The target was the toxin Doc: MAARHKVDPPRHDQHHPDAFWRAAVFLEECVLLRPLPARNEFFGYSVAIAYLEASEERVDTKFELWRELIHQIRALRLDSYEIAERLRSWRAQ

The starting minibinder was: MSKAEKLLAKVRKLLKKVMELMTKSPDSPGFAEKVKERKKEVDELEEEYEEVSKTSDDEELLFYIKVLIKALYIMIKHLEKQA

Here is the predicted structure of the unmutated complex.
């Protein structure tokens, strides 16, 4: 799967990335770069959630939240940092 | 190739199969049967992962394999709802 290279550490602020930043970058790349013939948004959604869960982070997985986020990504309204902050705001206890 | 690298290759092959199935109509012939087969295949890989994780020291590769297996379960659950 080619997406592994697309989740390299951010160049934004030279911080060590956390799970939310990496999940956000992967989701963004699936939505915008479309590495698959179809269903890129669902693939991105699935892997982002799986990545967070494997990293022991739980987030709200309601489809409506993720659909709206994906819509904003497609509209180029969010950068990777803003996507990561959105995912962090969905953290569940 | 290490056992973990061989397992990753198997996981990547299953991922390709699941992605191909996701492009098909749920009404296509054999869709439900294929979804059941993909579920059995990921269950088998999960069992192999548990075995490999006991003997491999490549923690980064094991983590990546775990993420891909979890993603496969999410995708297959979606396909099951359609079948």
């Amino acid at each position: 799967m080619a997406a592994r290279h697309k989740v390299d550490p951010p160049r934004h602020d030279q911080h060590h990335p956390d799970a939310f930043w990496r999940a956000a970058v992967f989701l963004e790349e699936c939505v915008l770069l479309r590495p698959l013939p179809a269903r890129n948004e669902f693939f991105g959604y699935s892997v982002a959630i799986a990545y967070l869960e494997a990293s022991e982070e739980r987030v709200d997985t309601k489809f409506e939240l993720w659909r709206e986020l994906i819509h904003q990504i497609r509209a180029l309204r969010l950068d990777s940092y803003e996507i990561a902050e959105r995912l962090r705001s969905w953290r569940a206890q | 190739m290490s056992k973990a690298e061989k397992l990753l290759a198997k996981v990547r092959k299953l991922l390709k199969k699941v992605m191909e199935l996701m492009t098909k109509s749920p009404d296509s012939p054999g869709f439900a049967e294929k979804v059941k087969e993909r579920k059995k295949e990921v269950d088998e890989l999960e069992e192999e992962y548990e075995e490999v994780s006991k003997t491999s020291d490549d923690e980064e590769l094991l983590f990546y394999i775990k993420v891909l297996i979890k993603a496969l379960y999410i995708m297959i659950k979606h396909l099951e709802k359609q079948a």

All structures, and whether each change helped or hurt binding, were computed predictions that no measurement confirmed.

The first variant changed binder tyrosine 64 to glutamate, on helix 3, where the ring had rested against the target's Arg4. This was predicted to stabilize the complex greatly, and the variant became the working design. Glu64 had no steady partner, but binder Lys66 now touched target Ala54, and binder Lys70 reached target Glu53. Removing the ring may have let the helix settle better.

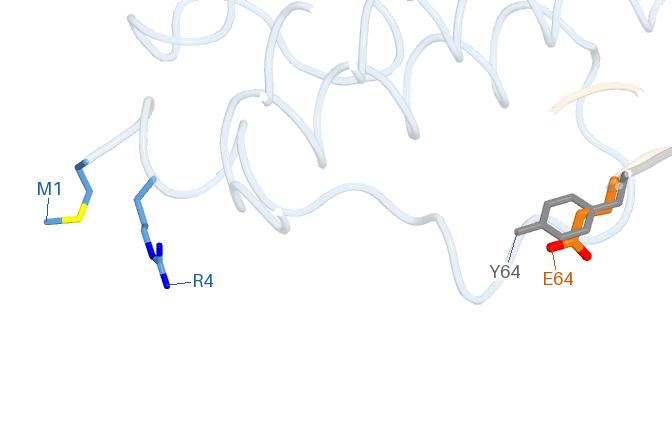
Tyrosine 64 to glutamate near target Met1 and Arg4, with the old side chain gray, the new one orange and target residues blue. The close-ups each come from a single predicted structure, whose polar contacts are dashed; the text counts only contacts that most of the models share.

Next came histidine 78 to alanine, on helix 3. The histidine had hydrogen-bonded to target Arg39 and lain against Phe42. The substitution was predicted to destabilize the complex and was dropped. Alanine only grazed Phe42 and lost the hydrogen bond, suggesting that the polar ring did useful work.

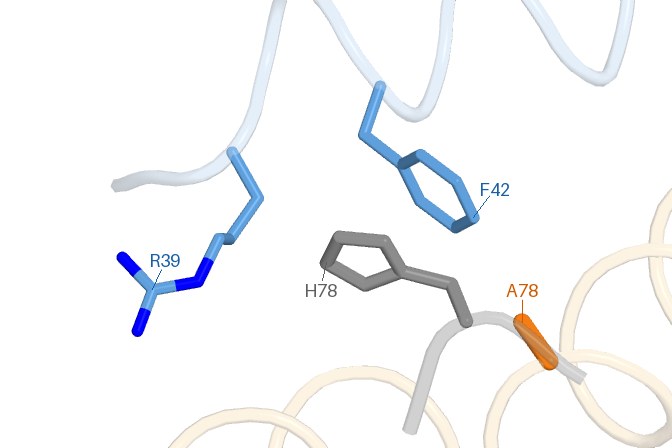
Histidine 78 to alanine, beside target Arg39 and Phe42.

On helix 1, arginine 12 to tyrosine was paired with methionine 19 to tyrosine. Only Met19 had steadily touched the target, at Leu36 and Phe43. The pair was predicted to stabilize the complex and was kept. Tyr12 stayed free, while Tyr19 lay along the target loop from Leu36 to Ala38 and hydrogen-bonded to the Ala38 backbone. That fit might explain the gain, though neither substitution was tried alone.

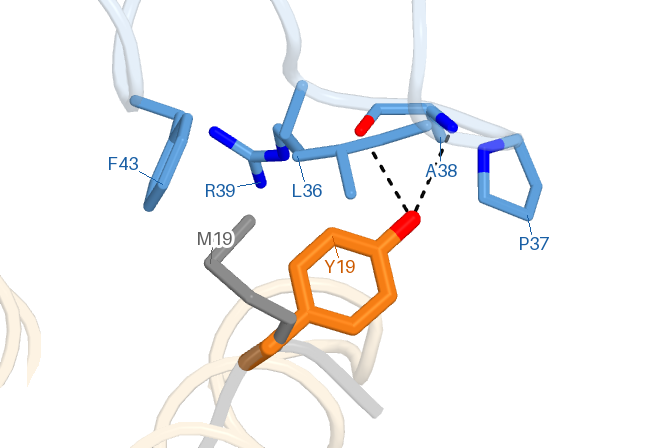
Methionine 19 to tyrosine, with target Leu36 through Arg39 and Phe43.

Lysine 66 to leucine came with valine 67 to alanine, on helix 3. The lysine had touched target Ala54, and the valine Ala50 and Tyr51. Predicted to destabilize the complex severely, the variant was discarded. It could not be placed reliably on the target, so lost hydrophobic packing was only a possible reason.

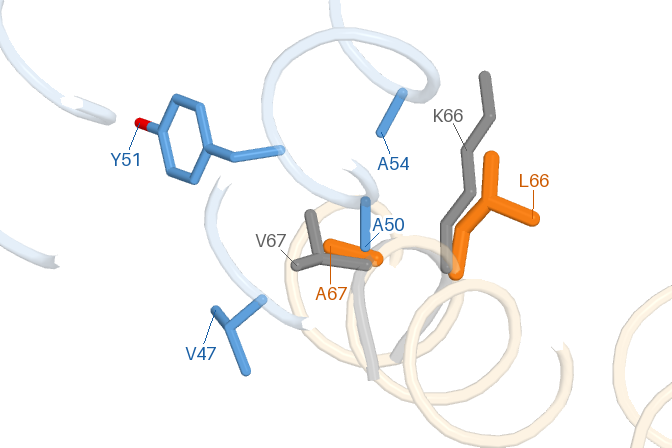
Lysine 66 to leucine and valine 67 to alanine, overlaid on the earlier pose near target Val47, Ala50, Tyr51 and Ala54.

Aspartate 27 to glutamate, in a binder loop, accompanied leucine 61 to serine, on helix 3. Neither original residue had a steady target partner. Together they were predicted to stabilize the complex, and both entered the working design. The new residues also stayed off the target, and binder Met75 lost contact with target Phe42, so the contacts did not explain the gain.

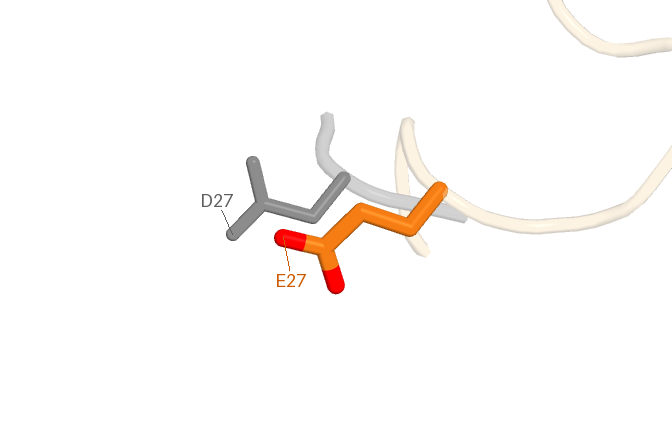
Aspartate 27 to glutamate, with no target residue close enough to draw.

Another variant combined tyrosine 19 to isoleucine with alanine 71 to serine. Tyr19 had held the target loop, while Ala71, on helix 3, had faced target Val47. The combination was predicted to destabilize the complex strongly and was set aside. Ile19 touched target Leu36 and Phe43 without the hydrogen bond, Ser71 met Ser46 and Val47, and binder Lys66 lost a hydrogen bond to the target's Ala54 backbone. A looser hold on the loop and a hydroxyl in greasy surroundings could both have contributed.

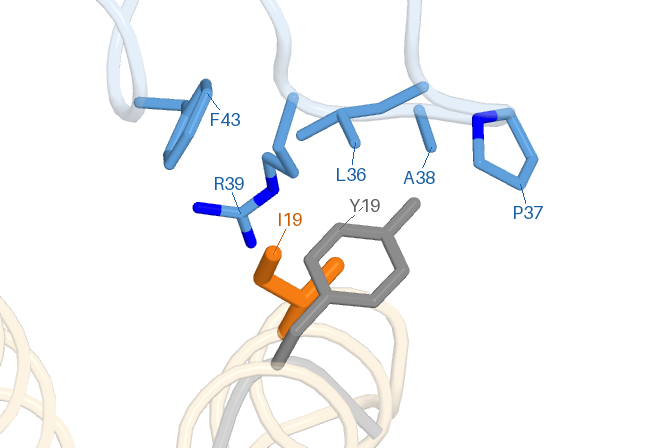
Tyrosine 19 to isoleucine, with target Leu36 through Arg39 and Phe43.

Leucine 15 to proline, tyrosine 19 to glutamine and alanine 71 to methionine were tried together. The originals had touched the target's Phe43, loop and Val47, respectively. This set was predicted to destabilize the complex greatly and was rejected. Pro15 lost contact and Gln19 kept only Leu36, although Met71 spread over target Phe43, Ser46 and Val47, and binder Met75 regained Phe42. Proline may also have distorted helix 1.

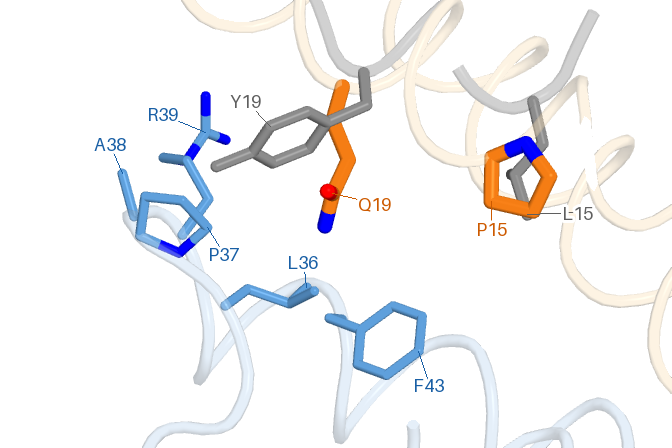
Tyrosine 19 to glutamine and leucine 15 to proline, near target Leu36 through Arg39 and Phe43.

Leucine 15 to methionine was then joined by lysine 70 to phenylalanine. Leu15 had met target Phe43, and Lys70, on helix 3, had stretched across Ala50, Glu53 and Ala54. The pair was predicted to destabilize the complex sharply and was not kept. Both new residues retained the same partners, leaving the result unexplained, though a positive charge may suit acidic Glu53 better than a ring does.

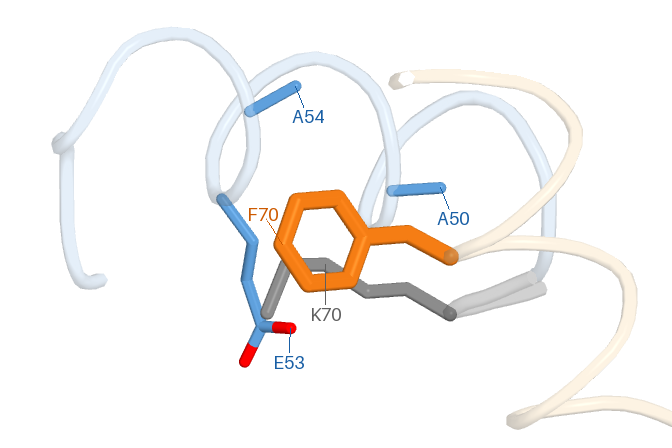
Lysine 70 to phenylalanine, against target Ala50, Glu53 and Ala54.

Isoleucine 74 to leucine altered a helix 3 residue nestled among target Ser46, Ile49 and Ala50. It was predicted to destabilize the complex, so isoleucine stayed. Leucine kept Ser46 and Ile49 but lost Ala50. Since these side chains are isomers, the position of the branch probably mattered.

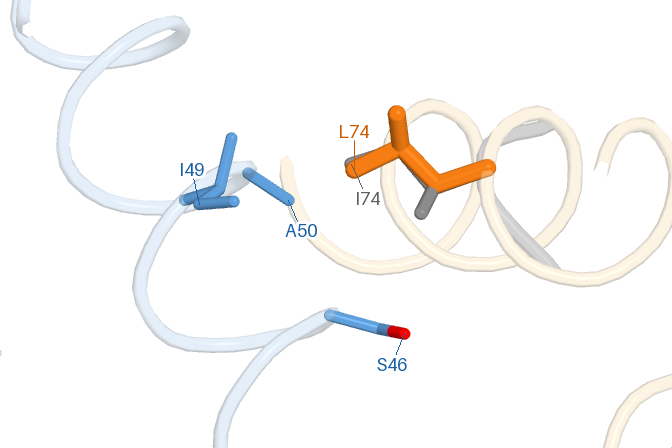
Isoleucine 74 to leucine, among target Ser46, Ile49 and Ala50.

At the same site, isoleucine 74 to tyrosine was predicted to destabilize the complex too, and was dropped. Tyrosine touched target Ile49 and hydrogen-bonded to Glu53, but left Ser46 and Ala50. The new bond apparently could not replace close packing.

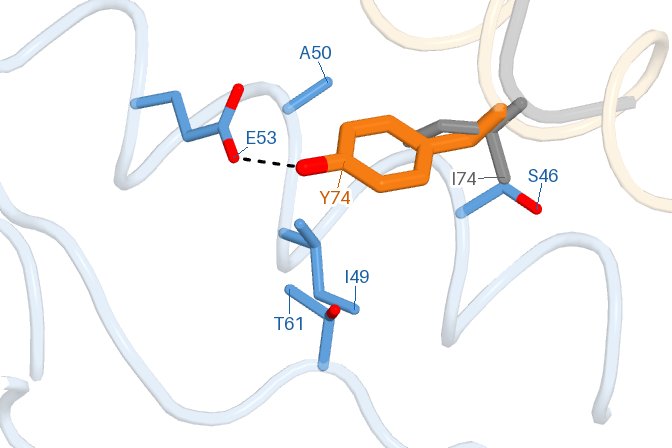
Isoleucine 74 to tyrosine, with target Ser46, Ile49, Ala50 and Glu53.

Lysine 77 to arginine changed a helix 3 residue with no lasting target contact. Predicted stability was about the same, and lysine was retained. Arginine found no partner either, as might be expected when the charge is preserved outside the interface.

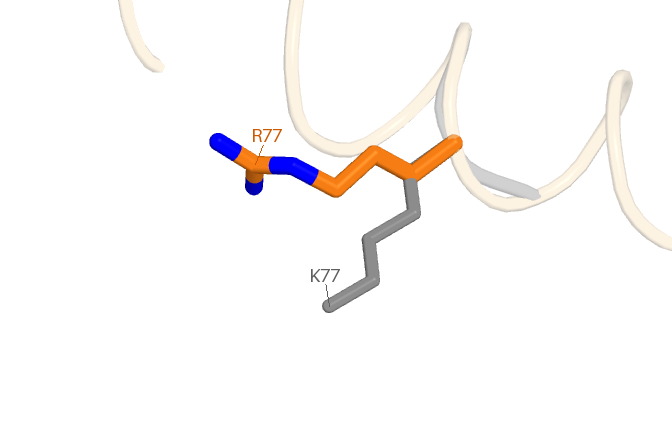
Lysine 77 to arginine, with the old binder overlaid on the new pose and no target residue nearby.

The next variant carried methionine 22 to arginine, phenylalanine 63 to tyrosine and alanine 71 to methionine. On helix 1, Met22 had touched target Arg39 and Phe42, with a backbone hydrogen bond to Arg39. On helix 3, Phe63 had met target Tyr51 and Ala54, and Ala71 had met Val47. The variant was predicted to destabilize the complex severely and was abandoned. No trustworthy arrangement emerged, so the cause remained open.

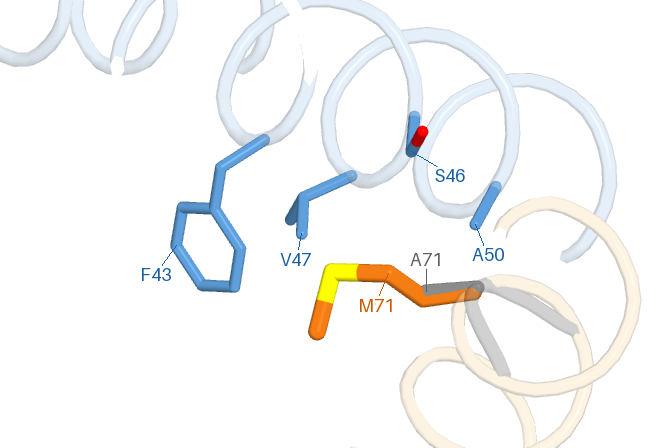
Alanine 71 to methionine, overlaid on the earlier pose near target Phe43, Ser46, Val47 and Ala50.

Tyrosine 19 to phenylalanine with phenylalanine 63 to tyrosine removed a hydroxyl beside the target loop and added one beside target Tyr51 and Ala54. The exchange was predicted to destabilize the complex greatly and was discarded. Again the binder's placement was uncertain. Losing the hydrogen bond to target Ala38, burying a polar group at binder position 63, or both could have been responsible.

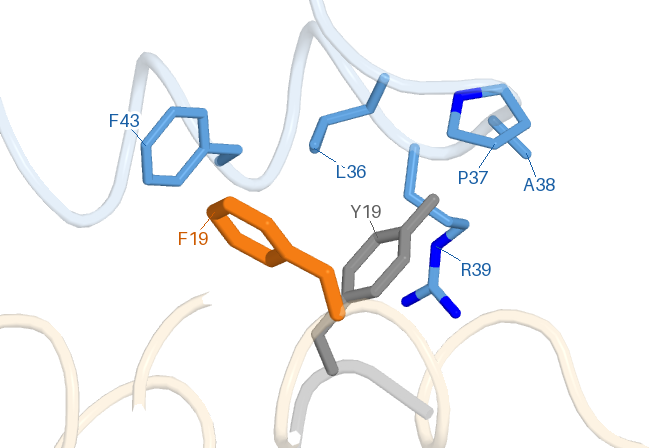
Tyrosine 19 to phenylalanine, with target Leu36 through Arg39 and Phe43.

Phenylalanine 63 to tryptophan and histidine 78 to tyrosine enlarged the rings facing target Tyr51 and Phe42, respectively. They were predicted to destabilize the complex strongly, and neither was kept. Both preserved their old partners, and Trp63 added target Asp8, Pro9, Pro10 and Ser55, hydrogen-bonding to the Asp8 backbone. Binder Lys66, however, lost its bond to target Ala54, hinting that the bulk shifted helix 3.

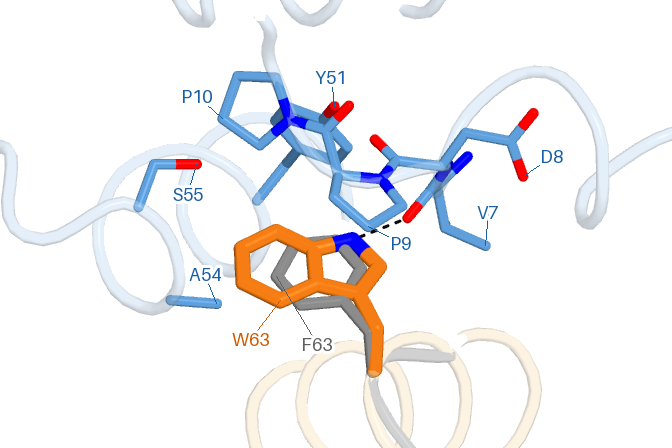
Phenylalanine 63 to tryptophan near target Asp8, Tyr51 and Ala54, with the old binder overlaid on the new pose.

Threonine 23 to isoleucine, lysine 39 to arginine and glutamate 60 to aspartate changed one residue in each binder helix, none in steady contact with the target. The trio was predicted to stabilize the complex and joined the working design. Ile23 brushed target Ala38 and Arg39, the other two stayed free, and binder Met75 regained target Phe42. Packing may have improved, but no single substitution could be credited.

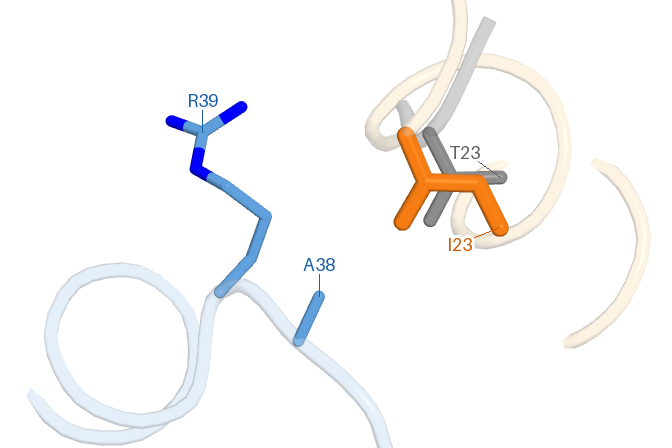
Threonine 23 to isoleucine, beside target Ala38 and Arg39.

Lysine 66 to leucine then returned alone. The lysine had touched target Ala54, hydrogen-bonded to its backbone and formed a salt bridge with Glu56. The complex was predicted to be about equally stable, and lysine stayed. Leucine kept only the packing, so the polar bonds seemed dispensable. This cast suspicion on valine 67 to alanine in the earlier pairing, although the working design had since changed.

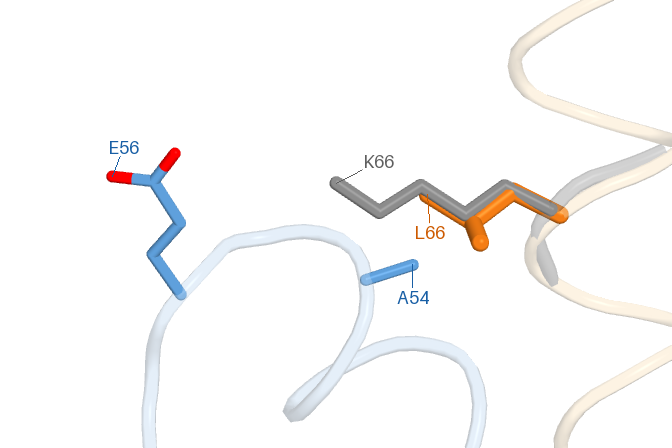
Lysine 66 to leucine, beside target Ala54 and Glu56.

Valine 67 to tryptophan came with lysine 70 to isoleucine. Both originals had touched target Ala50 and Ala54, with valine also meeting Tyr51 and lysine Glu53. Predicted to destabilize the complex, the pair was dropped. Trp67 left Ala54, reached target Phe26 and Val47, and hydrogen-bonded to the Val47 backbone, while Ile70 kept the same partners. Crowding or the lost charge may have outweighed the added contacts.

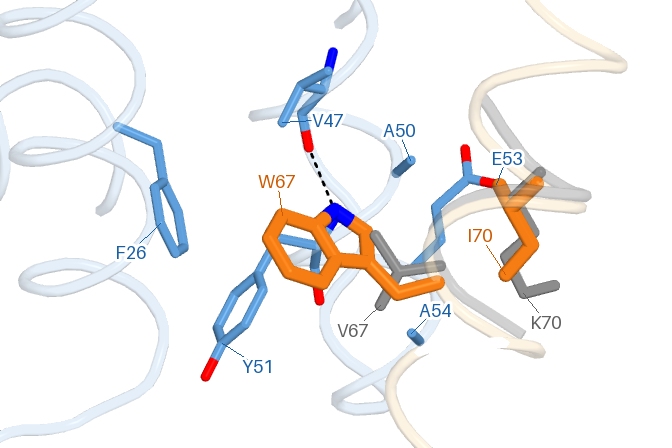
Valine 67 to tryptophan and lysine 70 to isoleucine, near target Phe26, Val47, Tyr51 and Glu53.

Methionine 22 to aspartate replaced the side chain lying against target Arg39 and Phe42. It was predicted to leave stability essentially unchanged and was not adopted. Aspartate kept the backbone hydrogen bond and the Phe42 contact and formed a salt bridge with Arg39, while binder Tyr19 lost target Pro37. Gains and losses plausibly cancelled.

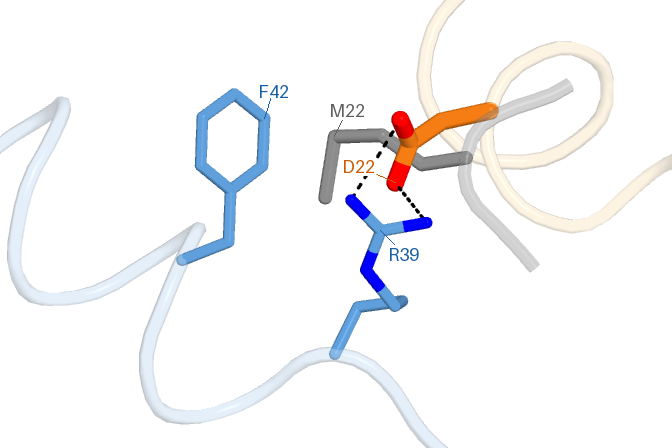
Methionine 22 to aspartate, beside target Arg39 and Phe42.

The best design overall carried Tyr12, Tyr19, Ile23, Glu27, Arg39, Asp60, Ser61 and Glu64. Its interface was confidently modelled, and its complex was predicted to be far more stable than the starting one. Its sequence was: MSKAEKLLAKVYKLLKKVYELMIKSPESPGFAEKVKERRKEVDELEEEYEEVSKTSDDEDSLFEIKVLIKALYIMIKHLEKQA

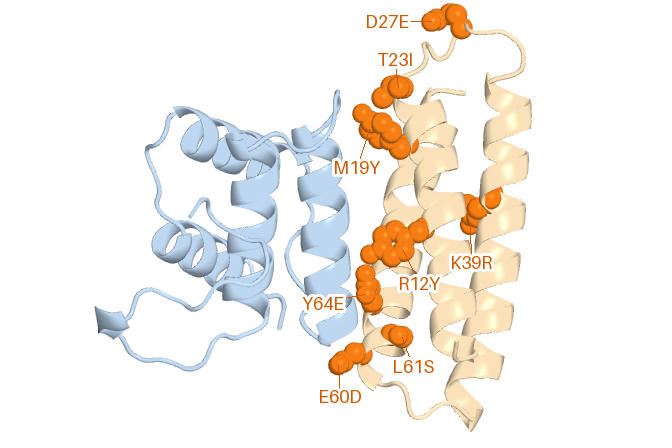
The final complex, with the target pale blue, the binder pale orange and side chains that differ from the start as orange spheres.

The predictions favored a binder that covered the target helix from Phe42 to Ala54 with closely fitted hydrophobic side chains: Leu15, Phe63, Val67, a small Ala71, a beta-branched Ile74 and Met75. Binder Lys70 lay beside target Glu53. At the target loop, they favored binder Tyr19 hydrogen-bonding to Ala38, with binder Met22 and the polar ring of His78 engaging target Arg39 and neighboring Phe42. Single substitutions supported Ile74 and His78 directly, whereas the other preferences rested on combined changes or contacts alone. Binder position 22 tolerated aspartate, 66 leucine and 77 arginine.

The predictions argued against tyrosine at binder position 64, reshaping Ile74 and trimming His78. Less directly, they disfavored replacing Leu15, Tyr19 or Lys70, enlarging Phe63 or Ala71, and resizing Val67. On this target, they generally favored a close fit over extra bulk or an additional polar bond.